The target is bS20, a protein of the small ribosomal subunit, here from Cyanobacteriota. Its site is almost entirely helical, combining a long stretch near the N-terminus with a shorter patch later in the chain, and is rich in lysine and arginine.

Target sequence: MANNNSAKKRIQIAERNRIQNRTYKSAMRTLMKRCFEACGAYSEKPSEDAKKDIQNSMNDAFSKIDKAVKTGVLHRNTGANQKSRLTSVVKKTIEPVVK

Starting nanobody (VHH): DVQLVESGGGLVQAGGSLRLSCAASGFTFDVGVQAWGRQAPGKGREWVSGILEDIKVIAYASSVKGRFTISRDNAKNTLYLQMNNLKPEDTALYYCARVVMNGPDAPLYWGQGTQVTVSS

Structure prediction before any mutation:
């Protein structure tokens, strides 16, 4: 009777990680898409309401990223990289290149 | 211990609908992940949809988005998958999966699955 507890644990860990990562990745794609769409709307018709929509969608995404890091769903460095990517797009939209 | 029992599978014509249920016992927490997966003949397991309870986010695989809806009833401790506009490629053994808490040692539980067969 081979000890299959290690093999079962490795399979469980891999599948658990796959399920968590797929769920988070898909959800984050949706949240970031909403923010990018708000950026597009602002670029087409700048207004304070459109700018507020950008800020709200960005704040929602940041809140979800922070909570994912806090609960261990997401590594700290990955969260920082996602925030930086989102911030870069928002800044480019609101503060286009001046140089 | 967590026990998961799927039900609601069956044979349905393309374009039809089915609602899958996953009844859980021994589970009382709203943390971790609740998910549906499927395995078609000759293929590996495919993630279909999931709920990240800790951040209250729902997600779908692109192949089912707009057609499938994941939901749950906390009072009945049951996870659901409403499947609309079914296609032959949706034919698979469907299972629910639960990770009861986050962390490196969090256990994964899953049921035996329920068969969904979509005829053309």
């Amino acid at each position: 009777m081979a000890n299959n507890n290690s093999a079962k644990k490795r399979i469980q860990i891999a599948e658990r990680n796959r399920i968590q990562n797929r769920t988070y990745k898909s959800a984050m794609r949706t949240l970031m898409k909403r923010c990018f769409e708000a950026c597009g709307a602002y670029s087409e018709k700048p207004s304070e309401d459109a700018k507020k929509d950008i800020q709200n969608s960005m704040n929602d995404a940041f809140s979800k990223i922070d909570k994912a890091v806090k609960t261990g769903v997401l590594h700290r460095n990955t969260g920082a990289n996602q925030k930086s990517r989102l911030t870069s797009v928002v800044k480019k939209t609101i503060e286009p290149v001046v140089k | 211990d967590v026990q998961l029992v799927e039900s609601g599978g069956g044979l349905v014509q393309a374009g039809g609908s089915l609602r899958l249920s996953c009844a859980a016992s021994g589970f009382t927490f709203d943390v971790g992940v609740q998910a549906w997966g499927r395995q078609a003949p000759g293929k590996g397991r495919e993630w279909v949809s999931g709920i990240l309870e800790d951040i209250k986010v729902i997600a779908y695989a692109s192949s089912v988005k707009g057609r499938f809806t994941i939901s749950r009833d906390n009072a009945k401790n049951t996870l659901y998958l409403q499947m609309n506009n079914l296609k032959p490629e949706d034919t698979a053994l469907y299972y629910c999966a639960r990770v009861v808490m986050n962390g490196p040692d969090a256990p994964l539980y899953w049921g035996q699955g329920t068969q969904v067969t979509v005829s053309s």

Every structure and binding effect described here was predicted by computation, not measured. Residues are numbered sequentially along each chain, not by an antibody scheme.

At the start, the binder's CDR3 lay along the target from Lys9 to Ile19. Val33 of CDR1 met target Gln20, framework Trp47 covered target Arg22, Thr23 and Ser26, and CDR2 reached from target Thr23 across to Lys64 and Lys67. Each mutant was built on, and compared with, the best design so far, called the reference.

## Mutant 1

L52P+I55E+L108D was predicted to be severely damaging. In the reference, Leu52 rested on target Thr23 and Tyr24, Ile55 on target Lys64 and Lys67, and Leu108 on target Glu15, Arg16 and Ile19. The mutant could not be placed reliably. Acids might seem suited to this basic surface, but lysine and arginine also have long hydrocarbon stems, which may prefer nonpolar partners.

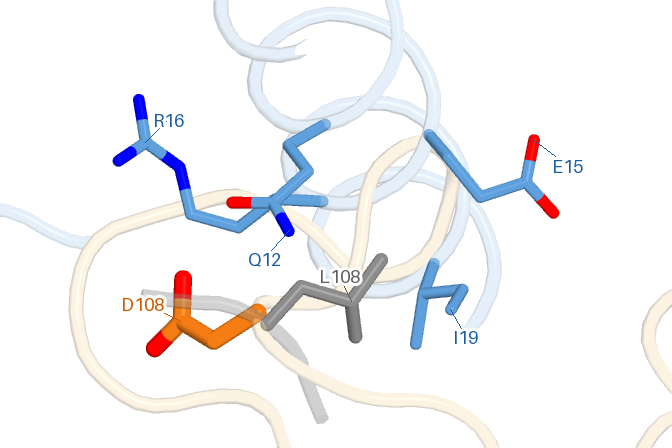
L108D on the reference pose, with the old side chain gray, the new one orange, and target Gln12, Glu15, Arg16 and Ile19 blue. Throughout, dashed lines are the polar contacts of just the one model drawn; the description keeps to bonds found in a majority of the models.

## Mutant 2

Predicted affinity was much lower for G50R+A59I+A106Y. Gly50 had grazed target Thr23, Ala59 had sat against target Ser26 and Ala27, and Ala106 had made a backbone hydrogen bond to target Arg16. No dependable pose emerged. Three small residues grew at once, so crowding is plausible, though no single swap can be blamed.

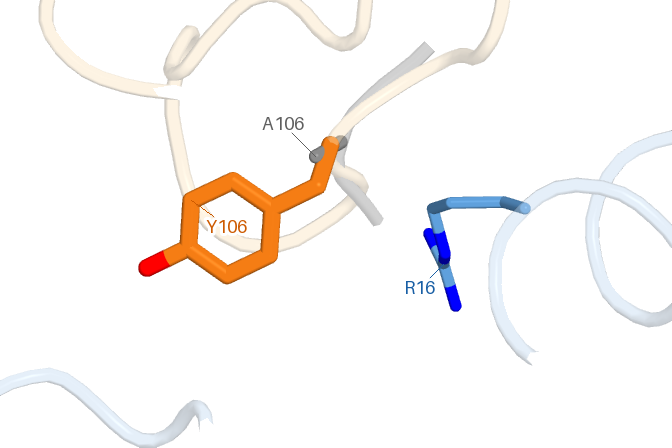
A106Y on the reference pose, beside target Arg16.

## Mutant 3

I55E+A59L+V99E also had far lower predicted affinity. Charges replaced Ile55, against the target's lysines, and Val99, against target Arg16, while a leucine took Ala59's place close to the helix. The binding geometry was unresolved, but both lost nonpolar packing and added bulk may have contributed.

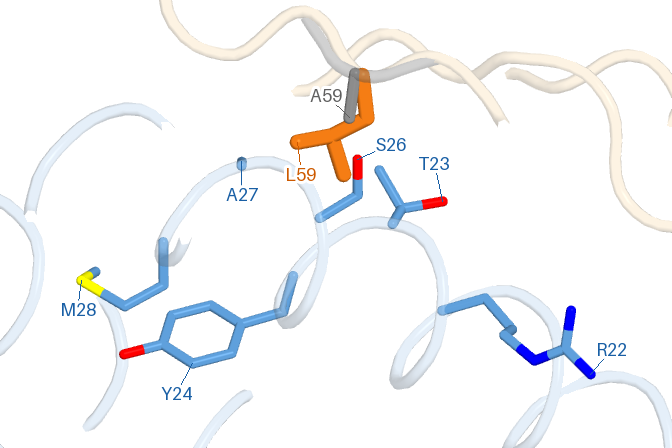
A59L on the reference pose, with target Arg22, Thr23, Tyr24, Ser26, Ala27 and Met28.

## Mutant 4

With V33S+L52V, predicted affinity was lower. Both swaps trimmed side chains that touched the target, Val33 at target Gln20 and Leu52 at target Thr23 and Tyr24. The shorter replacements may have failed to reach the helix, although the model was too uncertain to show this.

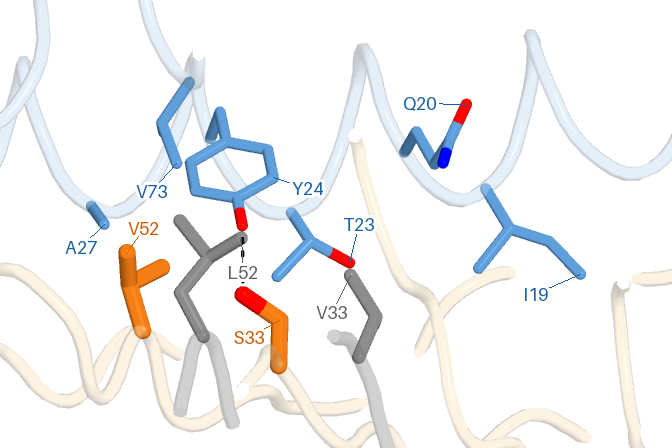
L52V and V33S with target Ile19, Gln20, Thr23, Tyr24, Ala27 and Val73.

## Mutant 5

V31N+V99I was predicted to be strongly advantageous and became the reference. Position 31 had no stable target contact before or after, and Ile99 leaned on target Arg16 as valine had. Elsewhere, Leu52 gained packing with target Gln20, Ile55 reached target Ala68, and Lys56 formed a backbone hydrogen bond to target Lys64, while Trp110 left target Glu15. CDR2 may have settled more closely, but the swapped residues' own contacts did not explain the gain.

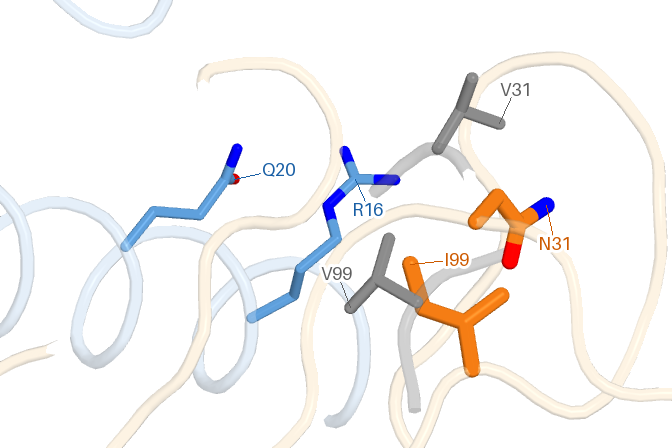
V99I and V31N with target Arg16 and Gln20.

## Mutant 6

Predicted affinity was higher with G32D+K56G+I99W, and all three swaps were carried forward. Trp99 kept the contact with target Arg16, spread onto target Ile19 and Gln20, and hydrogen-bonded to the latter, as its broad ring and NH group allow. Gly56 lost the hydrogen bond to target Lys64, and position 32 still had no lasting contact. Ile55 and Met101 both picked up target Val73. The benefit could not be assigned to one swap.

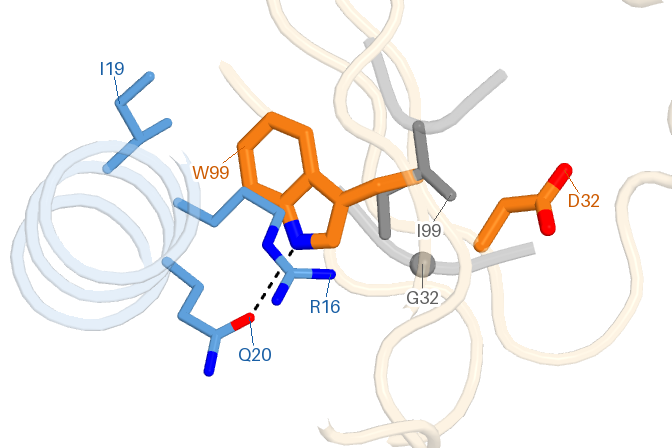
I99W and G32D with target Arg16, Ile19 and Gln20.

## Mutant 7

I51S+A59N+L108Q sharply lowered predicted affinity. Ile51 had only brushed target Thr23, whereas Ala59 had fitted against target Thr23, Ser26 and Ala27, and Leu108 against target Gln12 and Arg16. No trustworthy complex resulted. All three replacements were polar, and burying such groups is costly unless they find hydrogen-bond partners.

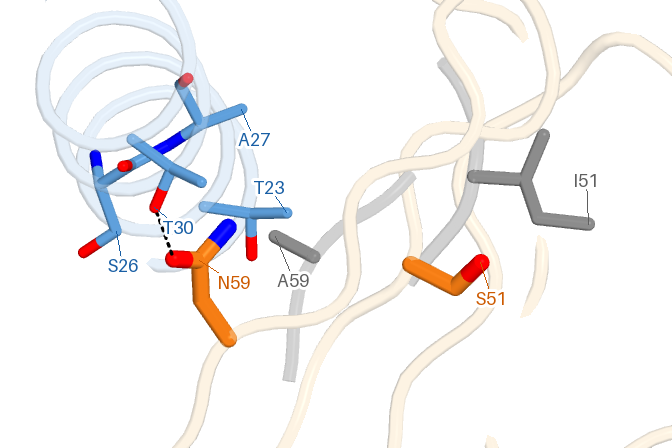
A59N and I51S with target Thr23, Ser26, Ala27 and Thr30.

## Mutant 8

I51H+G56Q+V100D was predicted to be very damaging. The original residues had only skimmed the target, at Thr23, Lys64 and Arg16 respectively, and the mutant had no clear placement, so contacts explained little. These binder positions may instead help shape CDR2 and CDR3.

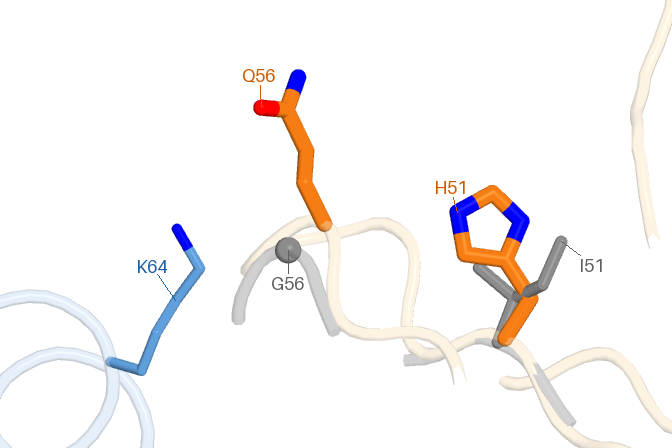
G56Q and I51H on the reference pose, with target Lys64.

## Mutant 9

For G50K+M101F+L108Y, predicted affinity was far lower. Met101 had lain on target Thr71 and Val73, and Leu108 on target Gln12 and Arg16. The new contacts were uncertain. Rigid rings may have fitted less well than these aliphatic chains, and Lys50 added bulk and positive charge near target Thr23.

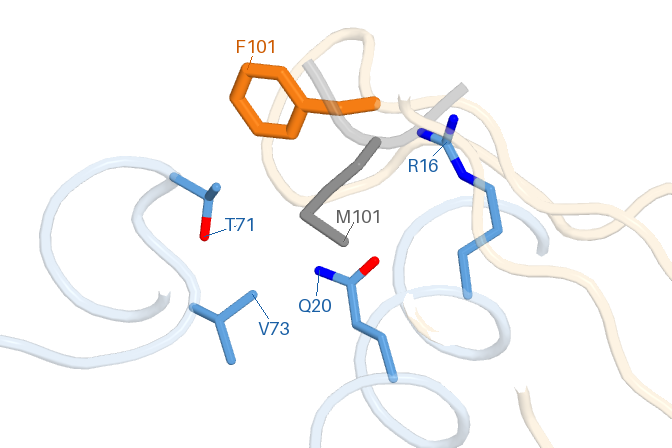
M101F on the reference pose, with target Arg16, Gln20, Thr71 and Val73.

## Mutant 10

A large drop in predicted affinity followed G50N+I58T+L108W. Gly50 and Ile58 had been marginal neighbours of target Thr23 and Ala27, so Leu108 was the only substantial contact altered. No convincing pose was found. Tryptophan may have been too large there, but asparagine could also have crowded the space left by glycine.

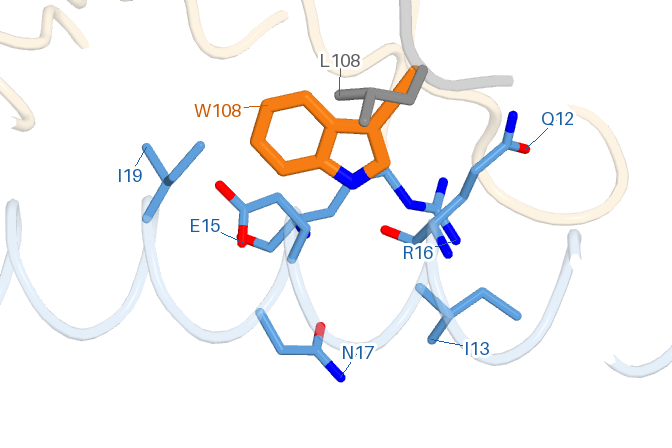
L108W on the reference pose, with target Gln12, Ile13, Glu15, Arg16, Asn17 and Ile19.

## Mutant 11

V57Y+N102L+L108S was predicted to be highly damaging. Val57 had bridged target Ala27 and Lys64, linking the two parts of the site, while Asn102 had hardly met target Thr71. The mutant's placement was unreliable. Tyrosine perhaps overfilled the valine's space, and serine offered little to replace Leu108's packing.

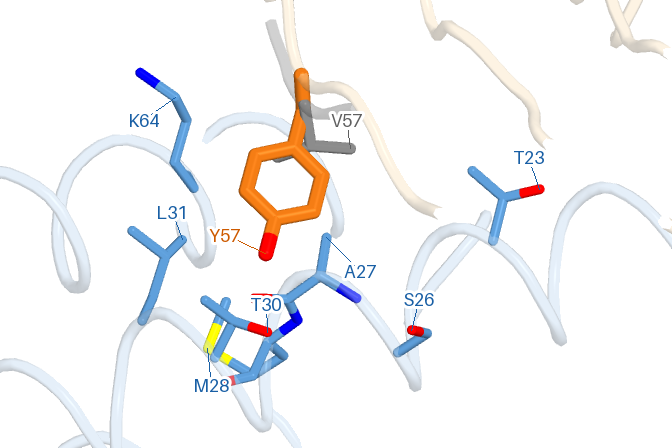
V57Y on the reference pose, among target residues including Ala27, Thr30, Leu31 and Lys64.

## Mutant 12

W99V+A106Q had higher predicted affinity and became the reference. Back as valine, position 99 touched only target Arg16, giving up the tryptophan's wider packing and hydrogen bond. Gln106 retained alanine's backbone hydrogen bond to that arginine. Nearby, Asp105 gained packing on target Lys9 and Ile13, and Pro107 on target Gln12, while Met101 lost target Val73. Either swap may have reseated CDR3, and the tryptophan's extra contacts were evidently dispensable in this combination.

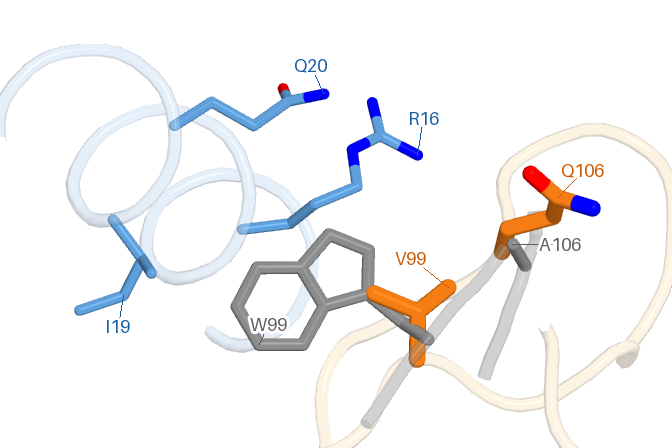
W99V and A106Q with target Arg16, Ile19 and Gln20.

## Mutant 13

Predicted affinity fell steeply with G50Y+L108Q. In the reference, Leu108 covered target Glu15, Arg16 and Ile19 and shared a backbone-to-backbone hydrogen bond with target Gln12. The mutant was modelled in a different pose: Tyr50 met target Phe36 and Val89 and hydrogen-bonded to target Thr93, while Gln108 lay on target Lys92. The move suggests that the pair no longer fitted the original site.

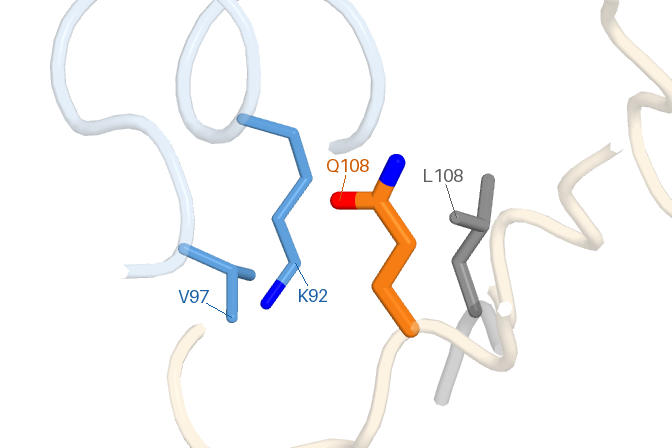
L108Q with the reference binder laid onto the mutant's pose, beside target Lys92 and Val97.

## Mutant 14

V33Y+I55L was predicted to be strongly damaging. Val33 had touched target Gln20, and Ile55 had nestled among target Lys64, Lys67, Ala68 and Val73. No reliable arrangement replaced this. Leucine branches differently from isoleucine and may have fitted less snugly, but the much larger Tyr33 could equally have been responsible.

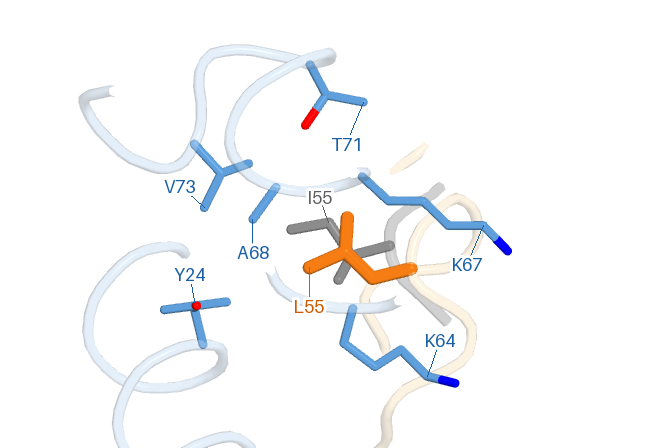
I55L with target Tyr24, Lys64, Lys67, Ala68, Thr71 and Val73.

## Mutant 15

I55V+L108I+Y109R gave much lower predicted affinity. Two conservative swaps reshaped well-packed side chains, and the third replaced Tyr109, which had rested on target Gln12. With the pose in doubt, a need for exact shape could not be separated from repulsion between the new arginine and the basic target.

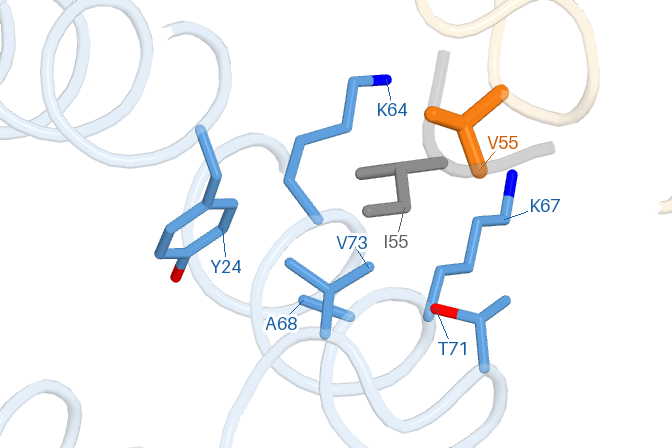
I55V on the reference pose, with target Tyr24, Lys64, Lys67, Ala68, Thr71 and Val73.

## Mutant 16

D54Y+P107Y was predicted to be severely damaging. Tyr54, like the aspartate, scarcely reached target Lys67 and Thr71. Pro107 had packed against target Gln12, whereas Tyr107 merely grazed target Arg16. The binder shifted: its gains included a hydrogen bond from Asp32 to target Gln20, but Leu52 lost target Gln20 and Thr23, and Ile55 lost target Val73. Removing proline's rigidity or a favorable negative charge may have been the cause.

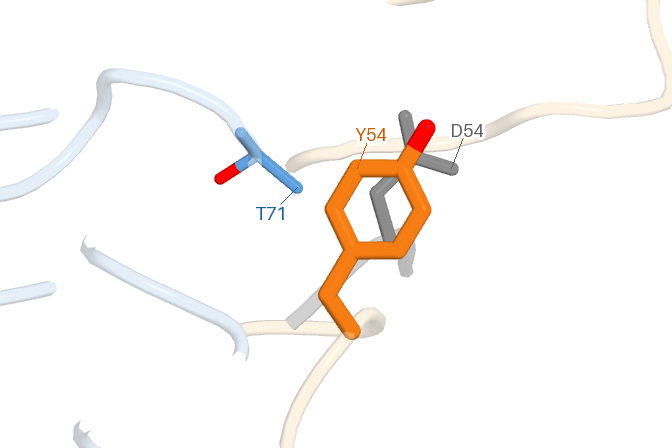
D54Y beside target Thr71.

## Mutant 17

Predicted affinity was far lower for G50S+Q106D+L108E. Serine added a side chain beside target Thr23, and acids replaced two residues that engaged target Arg16. No pose could be trusted. Any attraction to the arginine apparently fell short, perhaps because Glu108 sacrificed nonpolar packing and would have lain near target Glu15.

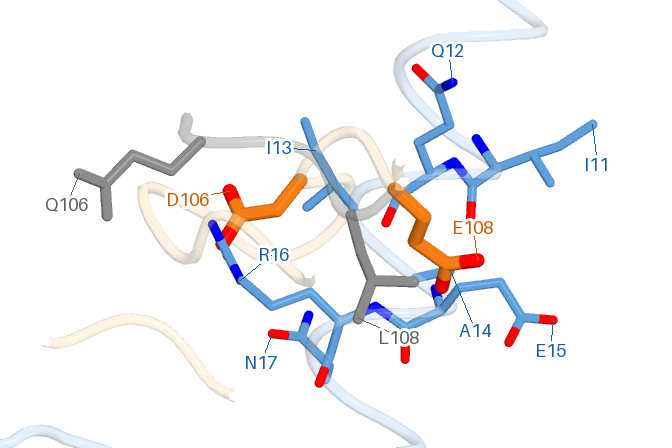
L108E and Q106D on the reference pose, with target Ile11 through Asn17.

## What the target wants

Mutant 12 was the best design overall, with a confidently modelled interface and much higher predicted affinity than the start. It carried V31N+G32D+K56G+A106Q, position 99 having returned to valine.

Final sequence: DVQLVESGGGLVQAGGSLRLSCAASGFTFDNDVQAWGRQAPGKGREWVSGILEDIGVIAYASSVKGRFTISRDNAKNTLYLQMNNLKPEDTALYYCARVVMNGPDQPLYWGQGTQVTVSS

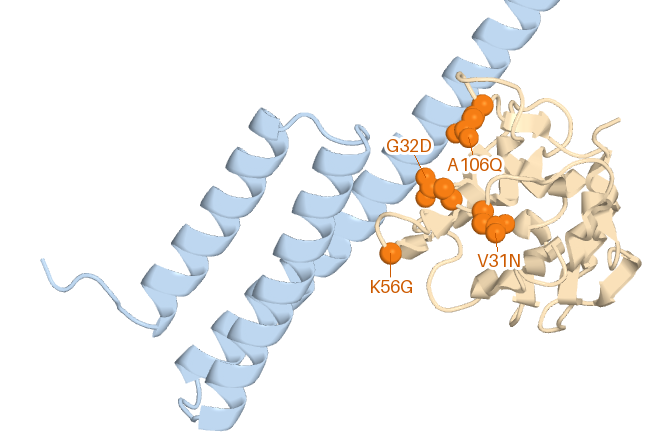
The final complex, with the target pale blue, the binder pale orange, and side chains that differ from the start as orange spheres.

The predictions favor nonpolar packing on this charged target. In CDR2, that means Leu52 against target Gln20, Thr23 and Tyr24, Ile55 among the target's lysine stems, Ala68 and Val73, and compact Val57 between target Ala27 and Lys64. Val33 covers target Gln20. The framework adds Trp47's broad ring, hydrogen-bonded to target Thr23, and hydrogen bonds from Tyr60 and Lys65 to target Ser26 and Thr30.

In CDR3, they favor Leu108 across target Glu15, Arg16 and Ile19, Pro107 and Tyr109 at target Gln12, backbone hydrogen bonds to target Arg16, and an acidic Asp105 forming a salt bridge with target Lys9. Position 99 appears to accept hydrophobic residues of several sizes.

The predictions argue against enlarging Gly50 or Ala59, replacing Ile55 or Leu108, and trading packing residues for acids merely because the target is basic. Every mutant that did so had much lower predicted affinity, though each carried other swaps too, so these are recurring patterns rather than isolated effects.